A nanobody can be improved on a computer by changing a few residues, asking whether predicted binding rises, and building on whatever helps. The target here was a PHD-type domain-containing protein from Dreissena polymorpha. PHD fingers are small zinc-binding folds, many of which recognize histone tails. The structures were models, and every verdict on binding came from a score computed on a predicted interface; nothing was measured.

Target sequence: MPPKKSNRNNCEDCKKEVGSDDKALVCCVCEKWHHINCQHVPMDDYKFLTKSDDSIQWYCKSCRGASQKLLKMLTLVSKRQDQLEEEVKKYTVD
Starting nanobody, numbered sequentially along the chain: QVQLVESGGGSVQAGGSLRLSCAASGSTISTYGMAWFRQAPGKGREGVAVIRDGKPYFDAVKGRFTISQDNAKNTLYLQMNSLKPEDTAMYYCAAAENLNRQVRGLHEDLYDYWGQGTQVTVSS

Predicted starting complex, target first:
């Protein structure tokens, strides 16, 4: 039996197909397509993104929160590592 | 400043194949986002296929057309198989200096440089 057609560029928000003329972005984290209207992306921001190189990355609303939380956790881990390194130095004074 | 010249168009019976070429000069195409567009009489241009960073992206003709490029020859290709009368159109090669990976790269306003086009006619 032929496999079901499952790999579609559907908008994750509205579940409709992202057509050839639709203005849409793929989230760099979840890798799902989102219509700019569904994510409330202004046209000027969309136009800016279209002409930028990959130094500017777009995240969907859902993934922005998750990404920010992850960055905060990594900062905390780094600070704790620095604290441990300072404590170790106290025991190696000449 | 890249100049683009398409070739390889012509007439073919339905079910046939053609290979379009886009010779580039003035700049190396490996630094651009490259695409094929087509325009049927009385219609707007539509994106056919996009390639960037060596990764092809297809939309309107899934499984029938293959985009590729040869950086040594500075040439973009479109292999067109299982041609249908609705594929009849003027085919254009296009290049974009900046093409964000997160944007659907099938809109004509994303492309900075265009060739003159090559006609493809598919008869039933």
């Amino acid at each position: 039996m032929p496999p079901k057609k499952s790999n579609r560029n559907n908008c994750e928000d509205c579940k409709k197909e992202v057509g050839s003329d639709d203005k849409a972005l793929v989230c760099c984290v979840c890798e799902k397509w989102h219509h700019i209207n569904c994510q409330h992306v202004p046209m000027d921001d969309y136009k800016f993104l279209t002409k930028s190189d990959d130094s500017i990355q777009w995240y969907c609303k859902s993934c922005r929160g998750a990404s920010q939380k992850l960055l905060k956790m990594l900062t905390l881990v780094s600070k704790r590592q620095d604290q441990l390194e300072e404590e170790v130095k106290k025991y190696t004074v000449d | 400043q890249v100049q683009l010249v398409e070739s390889g168009g012509g007439s073919v019976q339905a079910g046939g194949s053609l290979r379009l070429s886009c010779a580039a000069s003035g700049s190396t195409i490996s630094t651009y986002g490259m695409a094929w567009f087509r325009q049927a009489p009385g219609k707007g241009r539509e994106g056919v296929a996009v390639i960037r960073d060596g990764k092809p992206y297809f939309d309107a003709v899934k499984g029938r057309f293959t985009i590729s490029q040869d950086n040594a020859k500075n040439t973009l290709y479109l292999q067109m198989n299982s041609l249908k009368p609705e594929d009849t159109a003027m085919y254009y090669c296009a290049a974009a200096e900046n093409l964000n990976r997160q944007v659907r790269g099938l809109h004509e306003d994303l492309y900075d440089y265009w060739g003159q086009g090559t006609q493809v006619t598919v008869s039933s």

The starting nanobody was modelled as touching the target through CDR3. N98 packed on the target's K51, and D112 formed a salt bridge with the same lysine. N100 reached the target's L49, T50 and S52, while R101 made a salt bridge with the target's D54. Q102 paired with the target's V26 and also touched Q57 and W58. V103 and L110 packed on the target's T50, and R104, L106 and H107 covered its V18, G19, S20, K23 and W33.

All mutations below were in the nanobody. A mutant became the running best only if its predicted binding improved; otherwise its mutations were dropped.

The first mutant combined Q102Y, H107R and Y111W, all in CDR3. Q102 paired backbone to backbone with the target's V26, its side chain hydrogen-bonded to the backbones of V26 and W58, and it packed on V26, Q57 and W58. H107 packed on the target's K23, and Y111 only grazed its K51. The predicted effect was strongly negative, and the starting design remained the running best. The model gave no trustworthy placement, so new contacts cannot be described. Tyrosine lacks glutamine's amide, which may have cost Q102's hydrogen bonds, but the three mutations were not separated.

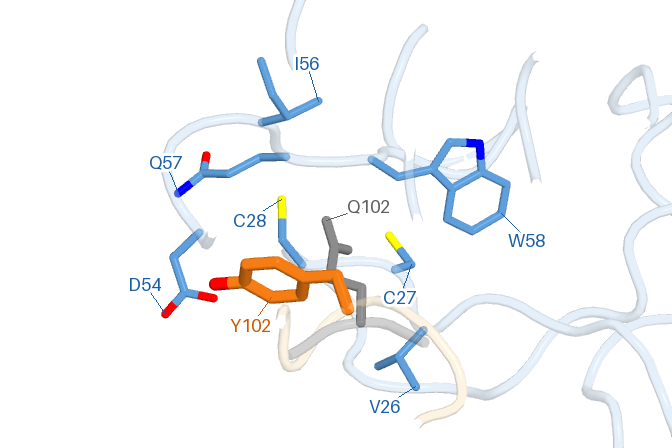
Q102Y, with the old side chain in gray, the new one in orange and target residues, including V26, Q57 and W58, in blue. Only one of the repeated predictions is pictured each time, with dashes for its possible hydrogen bonds; the description keeps to bonds found in a majority of the models.

The next mutant carried D59N in CDR2 and L110M in CDR3. D59 had no steady contact with the target. L110 packed on the target's T50, and its backbone hydrogen-bonded to K51. Predicted affinity barely moved, and the mutant was not adopted. M110 still packed on T50, while the backbone bond to K51 now came from the binder's D109. Leucine and methionine are both hydrophobic and similar in size, which probably explains the small effect.

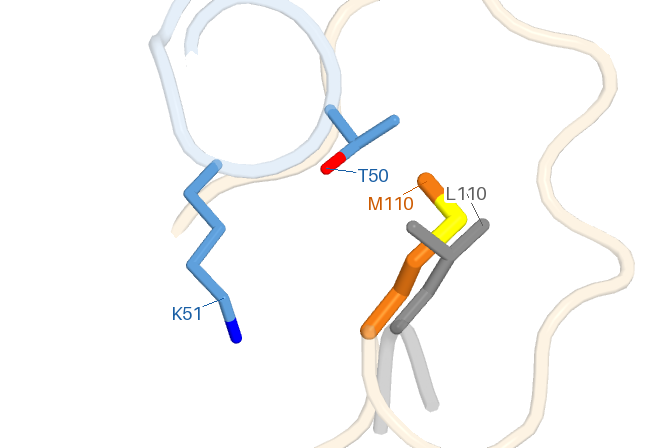
L110M beside the target's T50 and K51.

N100Y, L106K and H107S came next, all in CDR3. N100 packed on the target's T50 and hydrogen-bonded to S52 and to the backbone of L49. L106 packed on the target's S20, and H107 on its K23. Predicted affinity fell sharply, so the running best stood. No reliable arrangement emerged from which to read contacts. Tyrosine is much bulkier than asparagine and has no amide, a likely handicap at position 100, though the other two mutations may have contributed.

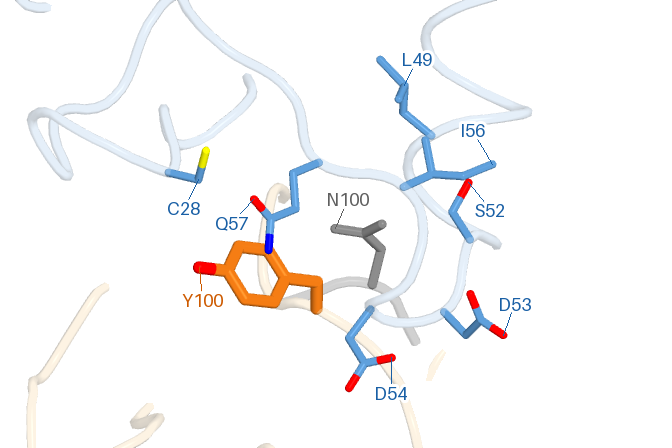
N100Y near the target's L49, S52, D53 and I56.

Another mutant paired V103N with R104I, neighbors in CDR3. V103 packed on the target's Y46 and T50. R104 packed on V18 and W33, and its side chain hydrogen-bonded to the backbone of G19. The predicted effect was plainly negative, and neither mutation was kept. The pose was too uncertain to show what replaced the old contacts. Asparagine is more polar than valine and so perhaps a poorer packing partner, but R104I cannot be excluded as the cause.

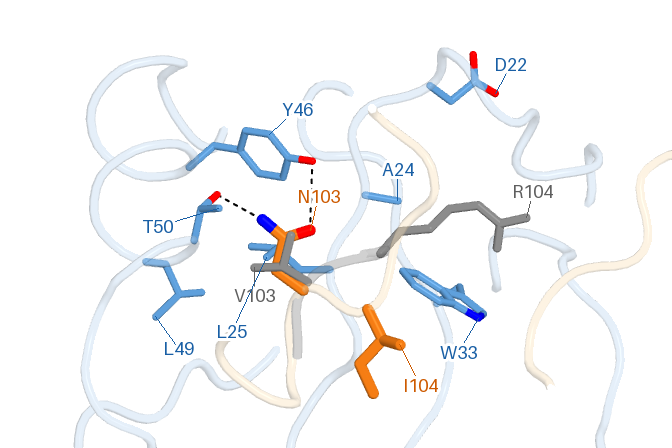
R104I and V103N, with the target's W33, Y46 and T50 among the residues drawn.

R104F was then tried with H107L. The old residues were those already described: R104 against the target's V18, G19 and W33, and H107 against its K23. Predicted affinity stayed about level, and the running best did not change. F104 packed on the target's V18, A24 and W33 and paired with A24 through its backbone. L107 packed on D21 and K23, and the binder's F58 gained packing on N9. The added hydrophobic packing may have offset the loss of arginine's hydrogen bond.

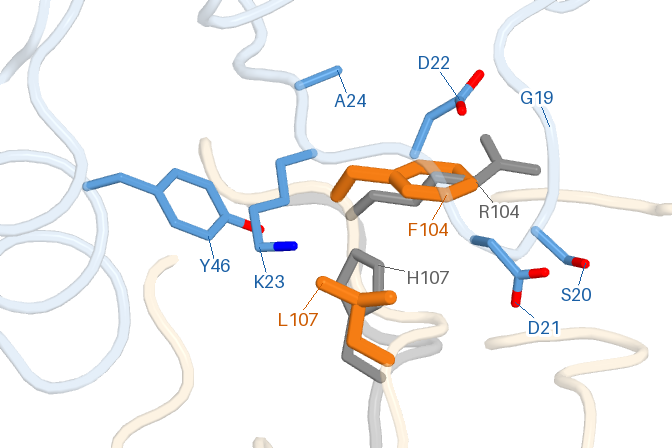
R104F and H107L near the target's D21, K23 and A24.

The following mutant joined R104T, L106T and L110M. At these CDR3 positions, R104 still covered the target's V18, G19 and W33, L106 packed on its S20, and L110 packed on T50 with a backbone bond to K51. Predicted affinity rose by a large margin, and all three mutations were carried forward. T104 kept only its packing on W33. T106 still packed on S20 and now hydrogen-bonded to that residue's backbone through its side chain, something leucine cannot do and a likely part of the gain. M110 kept its packing on T50. Elsewhere, the backbones of the binder's G47 and D59 bonded to S20 and N9, and F58 packed on N9. L110M had done little alongside D59N, which hints that the threonines mattered more without proving it.

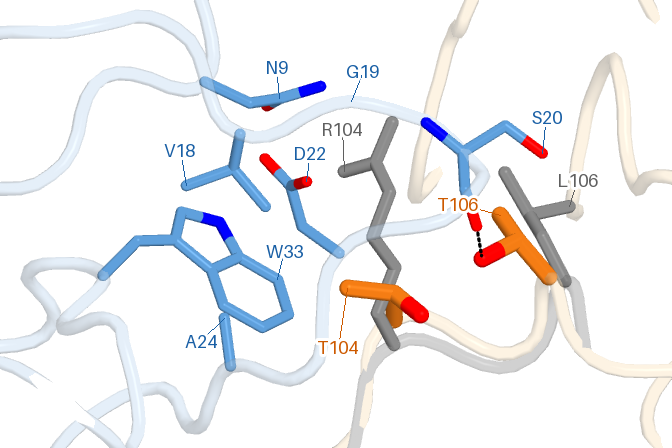
R104T and L106T beside the target's G19, S20 and W33.

Upon this new running best came F58N, R101Y and Q102I. F58, in CDR2, packed on the target's N9, V18 and W33. R101 packed on D54 and formed a salt bridge with it. Q102 kept its hydrogen bonds to V26 and W58 and its packing on V26, Q57 and W58. The predicted effect was strongly negative, and the running best was retained. No contacts could be assigned with confidence. Tyrosine has no positive charge to offer D54, one probable loss among three simultaneous mutations.

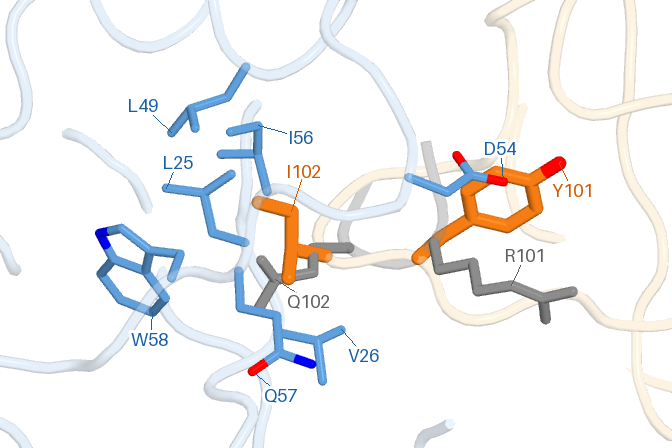
Q102I and R101Y near the target's V26, D54 and W58.

D59T, T104E and D109N were combined next. D59 now held the target's N9 by a backbone hydrogen bond, T104 packed on W33, and D109 had no steady contact. Predicted affinity dropped steeply, and the mutations were discarded. The modelled interface was too unsure to interpret. Negatively charged glutamate was probably a poorer neighbor for aromatic W33 than threonine, although D59T and D109N remain possible contributors.

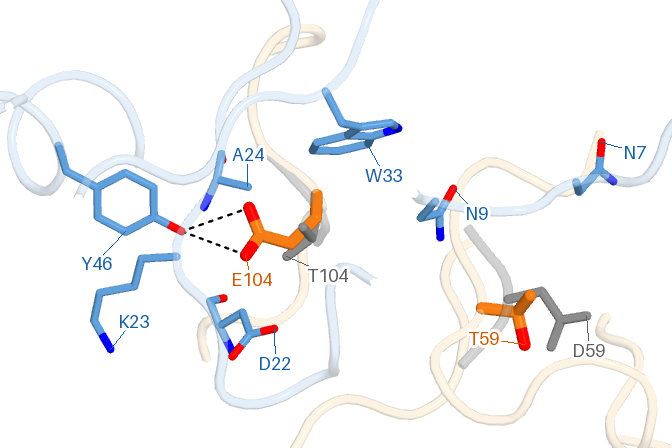
T104E and D59T, with the target's N9 and W33 among the residues drawn.

The next mutant brought together G33A in CDR1 with R52K and Y57L in CDR2. Neither G33 nor R52 had a steady contact, while Y57 packed on the target's W33. The predicted effect was clearly positive, and the three mutations joined the running best. K52 formed a salt bridge with the target's D54, a plausible source of some of the gain. A33 still touched nothing steadily, and L57 only brushed W33. There were drawbacks too: the binder's D53 now sat near D54, negative beside negative, and K62 lost a salt bridge with the target's E17.

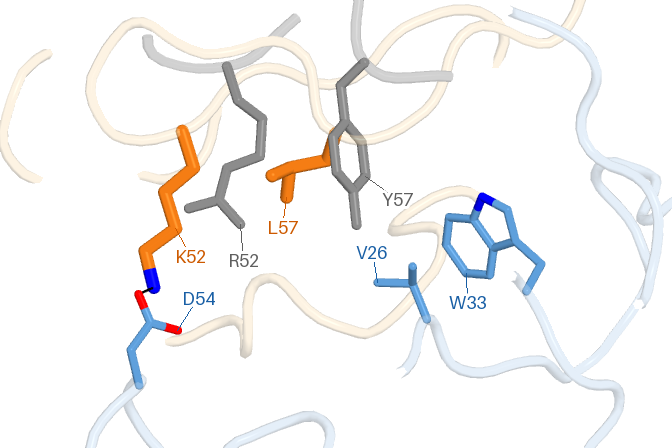
Y57L and R52K near the target's W33 and D54.

F58Y, D59L and N100Y formed the following mutant. F58 packed on the target's N9, V18, G19 and W33, and D59's backbone bonded to N9. N100 packed on L49 and T50, paired through its backbone with T50 and S52, and hydrogen-bonded to S52 and to the backbone of I56. Predicted affinity fell heavily, leaving the running best in place. Y58 packed on N9 and S20 and bonded to the backbones of V18 and S20, and L59 kept its bond to N9. Y100 packed on L25, L49, T50 and I56, kept its pairing with T50, and bonded to the backbones of I56 and W58. The links to S52 disappeared, as did H107's contacts with S20 and K23. With so many contacts remaining, the list does not fully explain the drop.

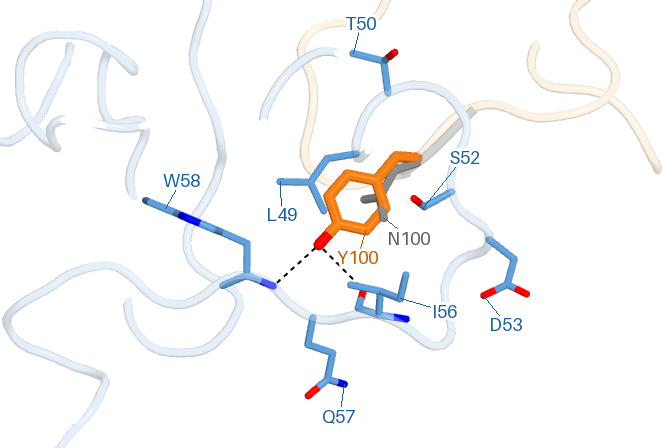
N100Y near the target's T50, S52, I56 and W58.

F58S and R101K were then tested together. F58 packed on the same four target residues, and R101 held D54 through packing, a backbone hydrogen bond and a salt bridge. The predicted effect was again strongly negative, and neither mutation survived. S58 had no steady contact, probably because serine is too small to replace phenylalanine's packing. K101 kept the packing and backbone bond but lost the salt bridge. V103 gained packing on the target's Y46, while H107 lost its bond to the backbone of S20.

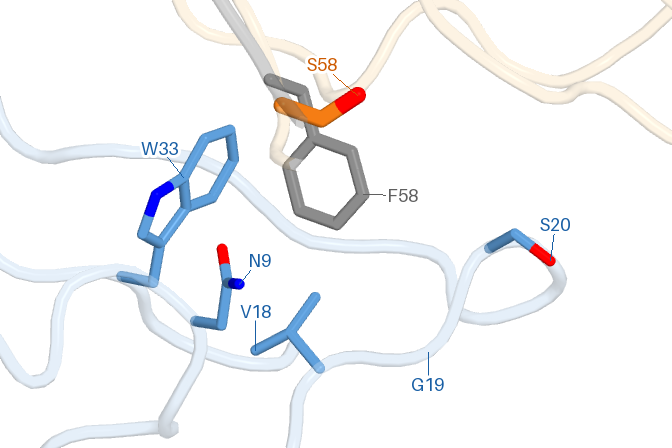
F58S beside the target's N9, V18 and W33.

Another mutant combined F58K, N100Y and T104Y. F58 lay against the target's N9, V18, G19 and W33, N100 was engaged from L49 to I56, and T104 packed on W33. Predicted affinity declined greatly, and the running best stayed unchanged. The model did not settle on a believable interface. Lysine's charge probably suited F58's packing site badly, but tyrosine at 100 or 104 could also have done harm.

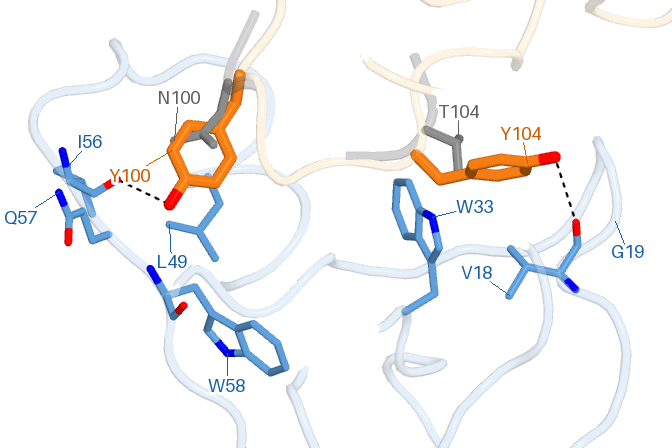
N100Y and T104Y, with the target's W33, L49 and W58 among the residues drawn.

D53N and D59N, both in CDR2, came next. D53 sat uncomfortably close to the target's D54, while D59 bonded to N9 through its backbone. Predicted affinity rose clearly, and both mutations were carried forward. N53 merely skimmed D54, and N59 kept its backbone bond. K62 gained a hydrogen bond to N9 and N98 packed on K51, though H107 lost its packing on K23. Removing a negative charge near D54 probably helped, but D59N's share is unknown.

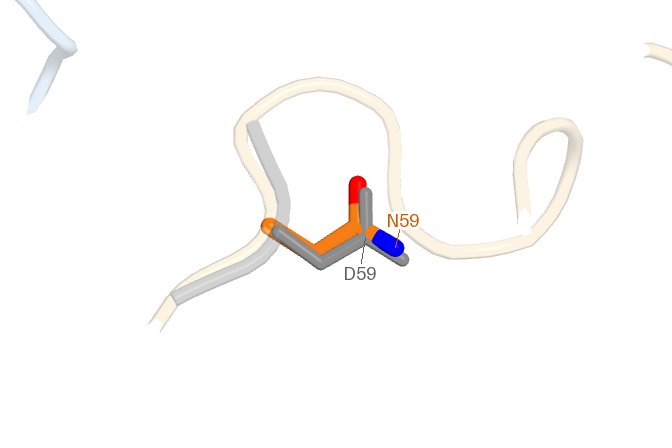
D59N in CDR2, with no target residue close enough to be drawn.

To this running best were applied K52P, F58L and T104S. K52 held the target's D54 in a salt bridge, F58 packed on N9, V18 and W33, and T104 packed on W33. The predicted effect was strongly negative, so all three mutations were dropped. P52 packed on W33, but proline has no charge to pair with D54, a likely cost. L58 paired with S20 through its backbone. S104 packed on A24 and W33, paired with A24, and bonded to the backbone of D22. L57, N100 and V103 gained contacts with W33, S52 and Y46, while N59 and K62 lost their bonds to N9.

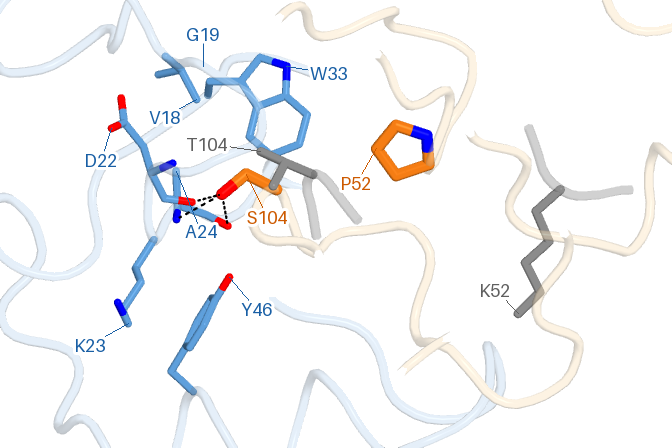
T104S and K52P near the target's D22, A24 and W33.

F58I, N100G and D112Y made up another mutant. F58 still packed on the target's N9, V18 and W33. N100 packed on L49 and T50, paired with T50, and hydrogen-bonded to S52 and to the backbones of D53 and I56. D112 now barely met K51. Predicted affinity sank far below the running best, which was kept. No dependable pose was available. Glycine has no side chain with which to make N100's bonds, a likely weakness, though not an isolated one.

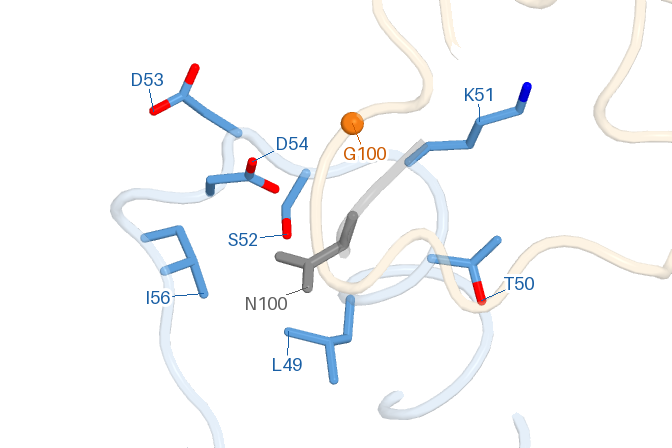
N100G, laid onto the earlier design's pose, near the target's L49, T50, S52 and I56.

K52R, N59D and M110L returned three positions to their starting residues. K52 had its salt bridge with the target's D54, N59 its backbone bond to N9, and M110 its packing on T50 and backbone bond to K51. The predicted effect was strongly negative, and the carried residues stayed. Yet R52, D59 and L110 reproduced all those contacts. H107 even gained a bond to the backbone of D21, while K62 lost its bond to N9 and R101 its backbone bond to D54. Those two losses explain the size of the drop only in part.

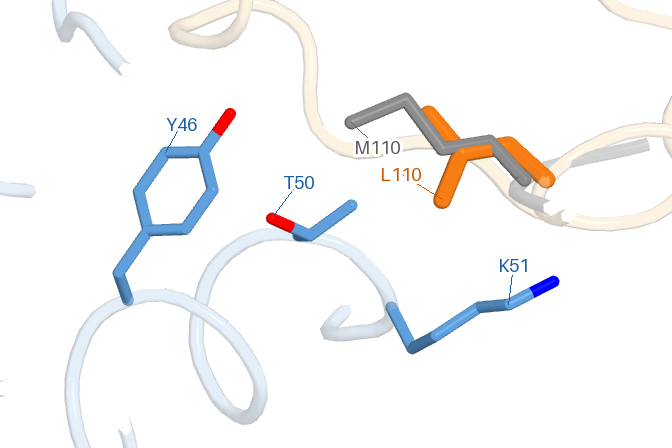
M110L beside the target's Y46, T50 and K51.

The next mutant paired L57V with N98P. L57 hardly touched the target's W33, whereas N98 packed on K51 and bonded to it through its backbone. Predicted affinity fell by a wide margin, and the running best held. V57 made the same faint contact. P98 only grazed K51 and S52, and the lost backbone bond is a reasonable suspect. F58 gained packing on S20, but K62 lost its bond to N9.

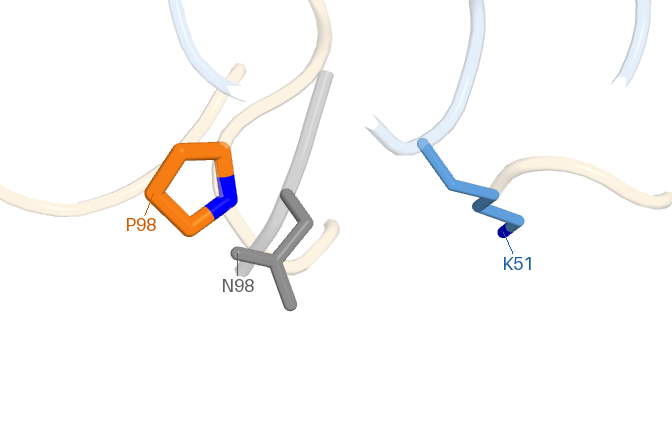
N98P beside the target's K51.

F58L, T106D and M110D followed. F58 packed on the target's N9, V18 and W33, T106 packed on S20 and bonded to its backbone, and M110 packed on T50 with a backbone bond to K51. The predicted effect was strongly negative, and no mutation was retained. L58 had no steady contact, and D106 scarcely met S20. D110 kept the bond to K51 but not the packing, as might be expected of a small, charged side chain. V103 packed on Y46 and D112 regained a salt bridge with K51, but G47, N59 and K62 lost their bonds to S20 and N9.

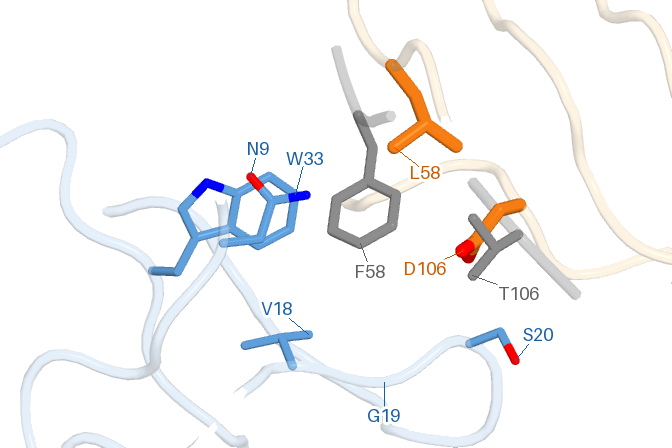
F58L and T106D near the target's N9, V18, S20 and W33.

Then came L57Y, R101P and T104A. L57 only skimmed the target's W33, R101 packed on D54 and bonded to it through its backbone, and T104 packed on W33. Predicted affinity fell sharply, and the running best stood once more. Y57 had no steady contact, and P101 kept only its packing on D54. A104 paired with A24 and packed on A24, L25 and W33, and N100 bonded to the backbone of L49. However, K52 lost its salt bridge and F58 its packing on V18 and W33. Weaker hold on D54 is one likely reason for the decline.

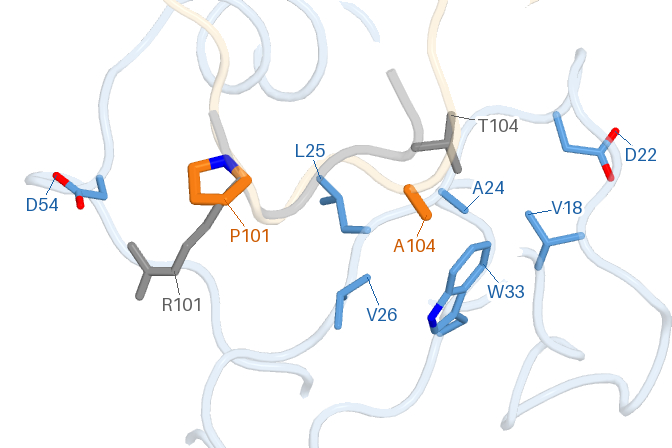
T104A and R101P near the target's A24, W33 and D54.

The overall best was therefore the mutant that introduced D53N and D59N. Its predicted affinity was far above the start, and it carried G33A, R52K, D53N, Y57L, D59N, R104T, L106T and L110M.

Sequence of the best design: QVQLVESGGGSVQAGGSLRLSCAASGSTISTYAMAWFRQAPGKGREGVAVIKNGKPLFNAVKGRFTISQDNAKNTLYLQMNSLKPEDTAMYYCAAAENLNRQVTGTHEDMYDYWGQGTQVTVSS

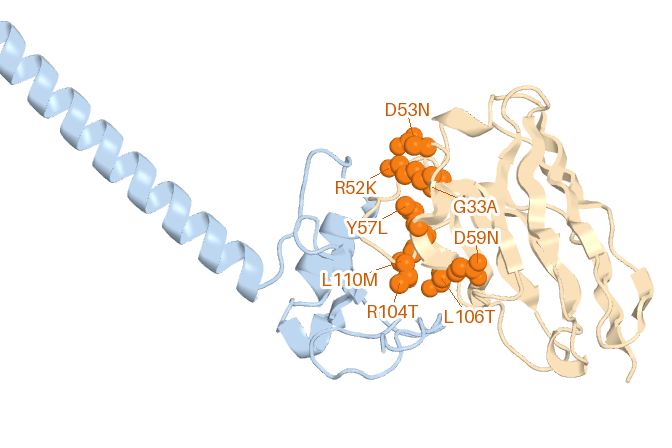
The whole complex, with the target in pale blue, the binder in pale orange and the side chains that differ from the start as orange spheres.

For this target, the predictions favor a CDR3 that lines the stretch from L49 to W58 and the strand around V26, with CDR2 closing over N9, V18 and W33. They favor asparagine at 100 and glutamine at 102, whose side chains can hydrogen-bond to the target's backbone. Tyrosine or glycine at 100, and tyrosine or isoleucine at 102, appeared only in mutants that fell sharply.

Near the target's D54, they favor positive charge at 52 and 101 and no negative charge at 53. Lysine is the better-supported choice at 52, although arginine kept the salt bridge. At 58 they favor phenylalanine: every replacement, whether polar, charged, aliphatic or tyrosine, came in a losing mutant. Beside the target's S20 and W33, threonine at 106 and 104 is favored over the bulkier starting residues. Serine and alanine at 104 also fell in mixed mutants, so small size alone is not a proven rule.

At 110, a hydrophobic side chain suits the target's T50, with methionine favored over aspartate but not clearly separated from leucine. At 98, asparagine is favored over proline for contact with K51. The predictions advise against acidic residues at 104, 106 and 110, and against proline at 52, 98 and 101. Nearly all these lessons come from mutations made together, so each is best treated as a lead to test singly.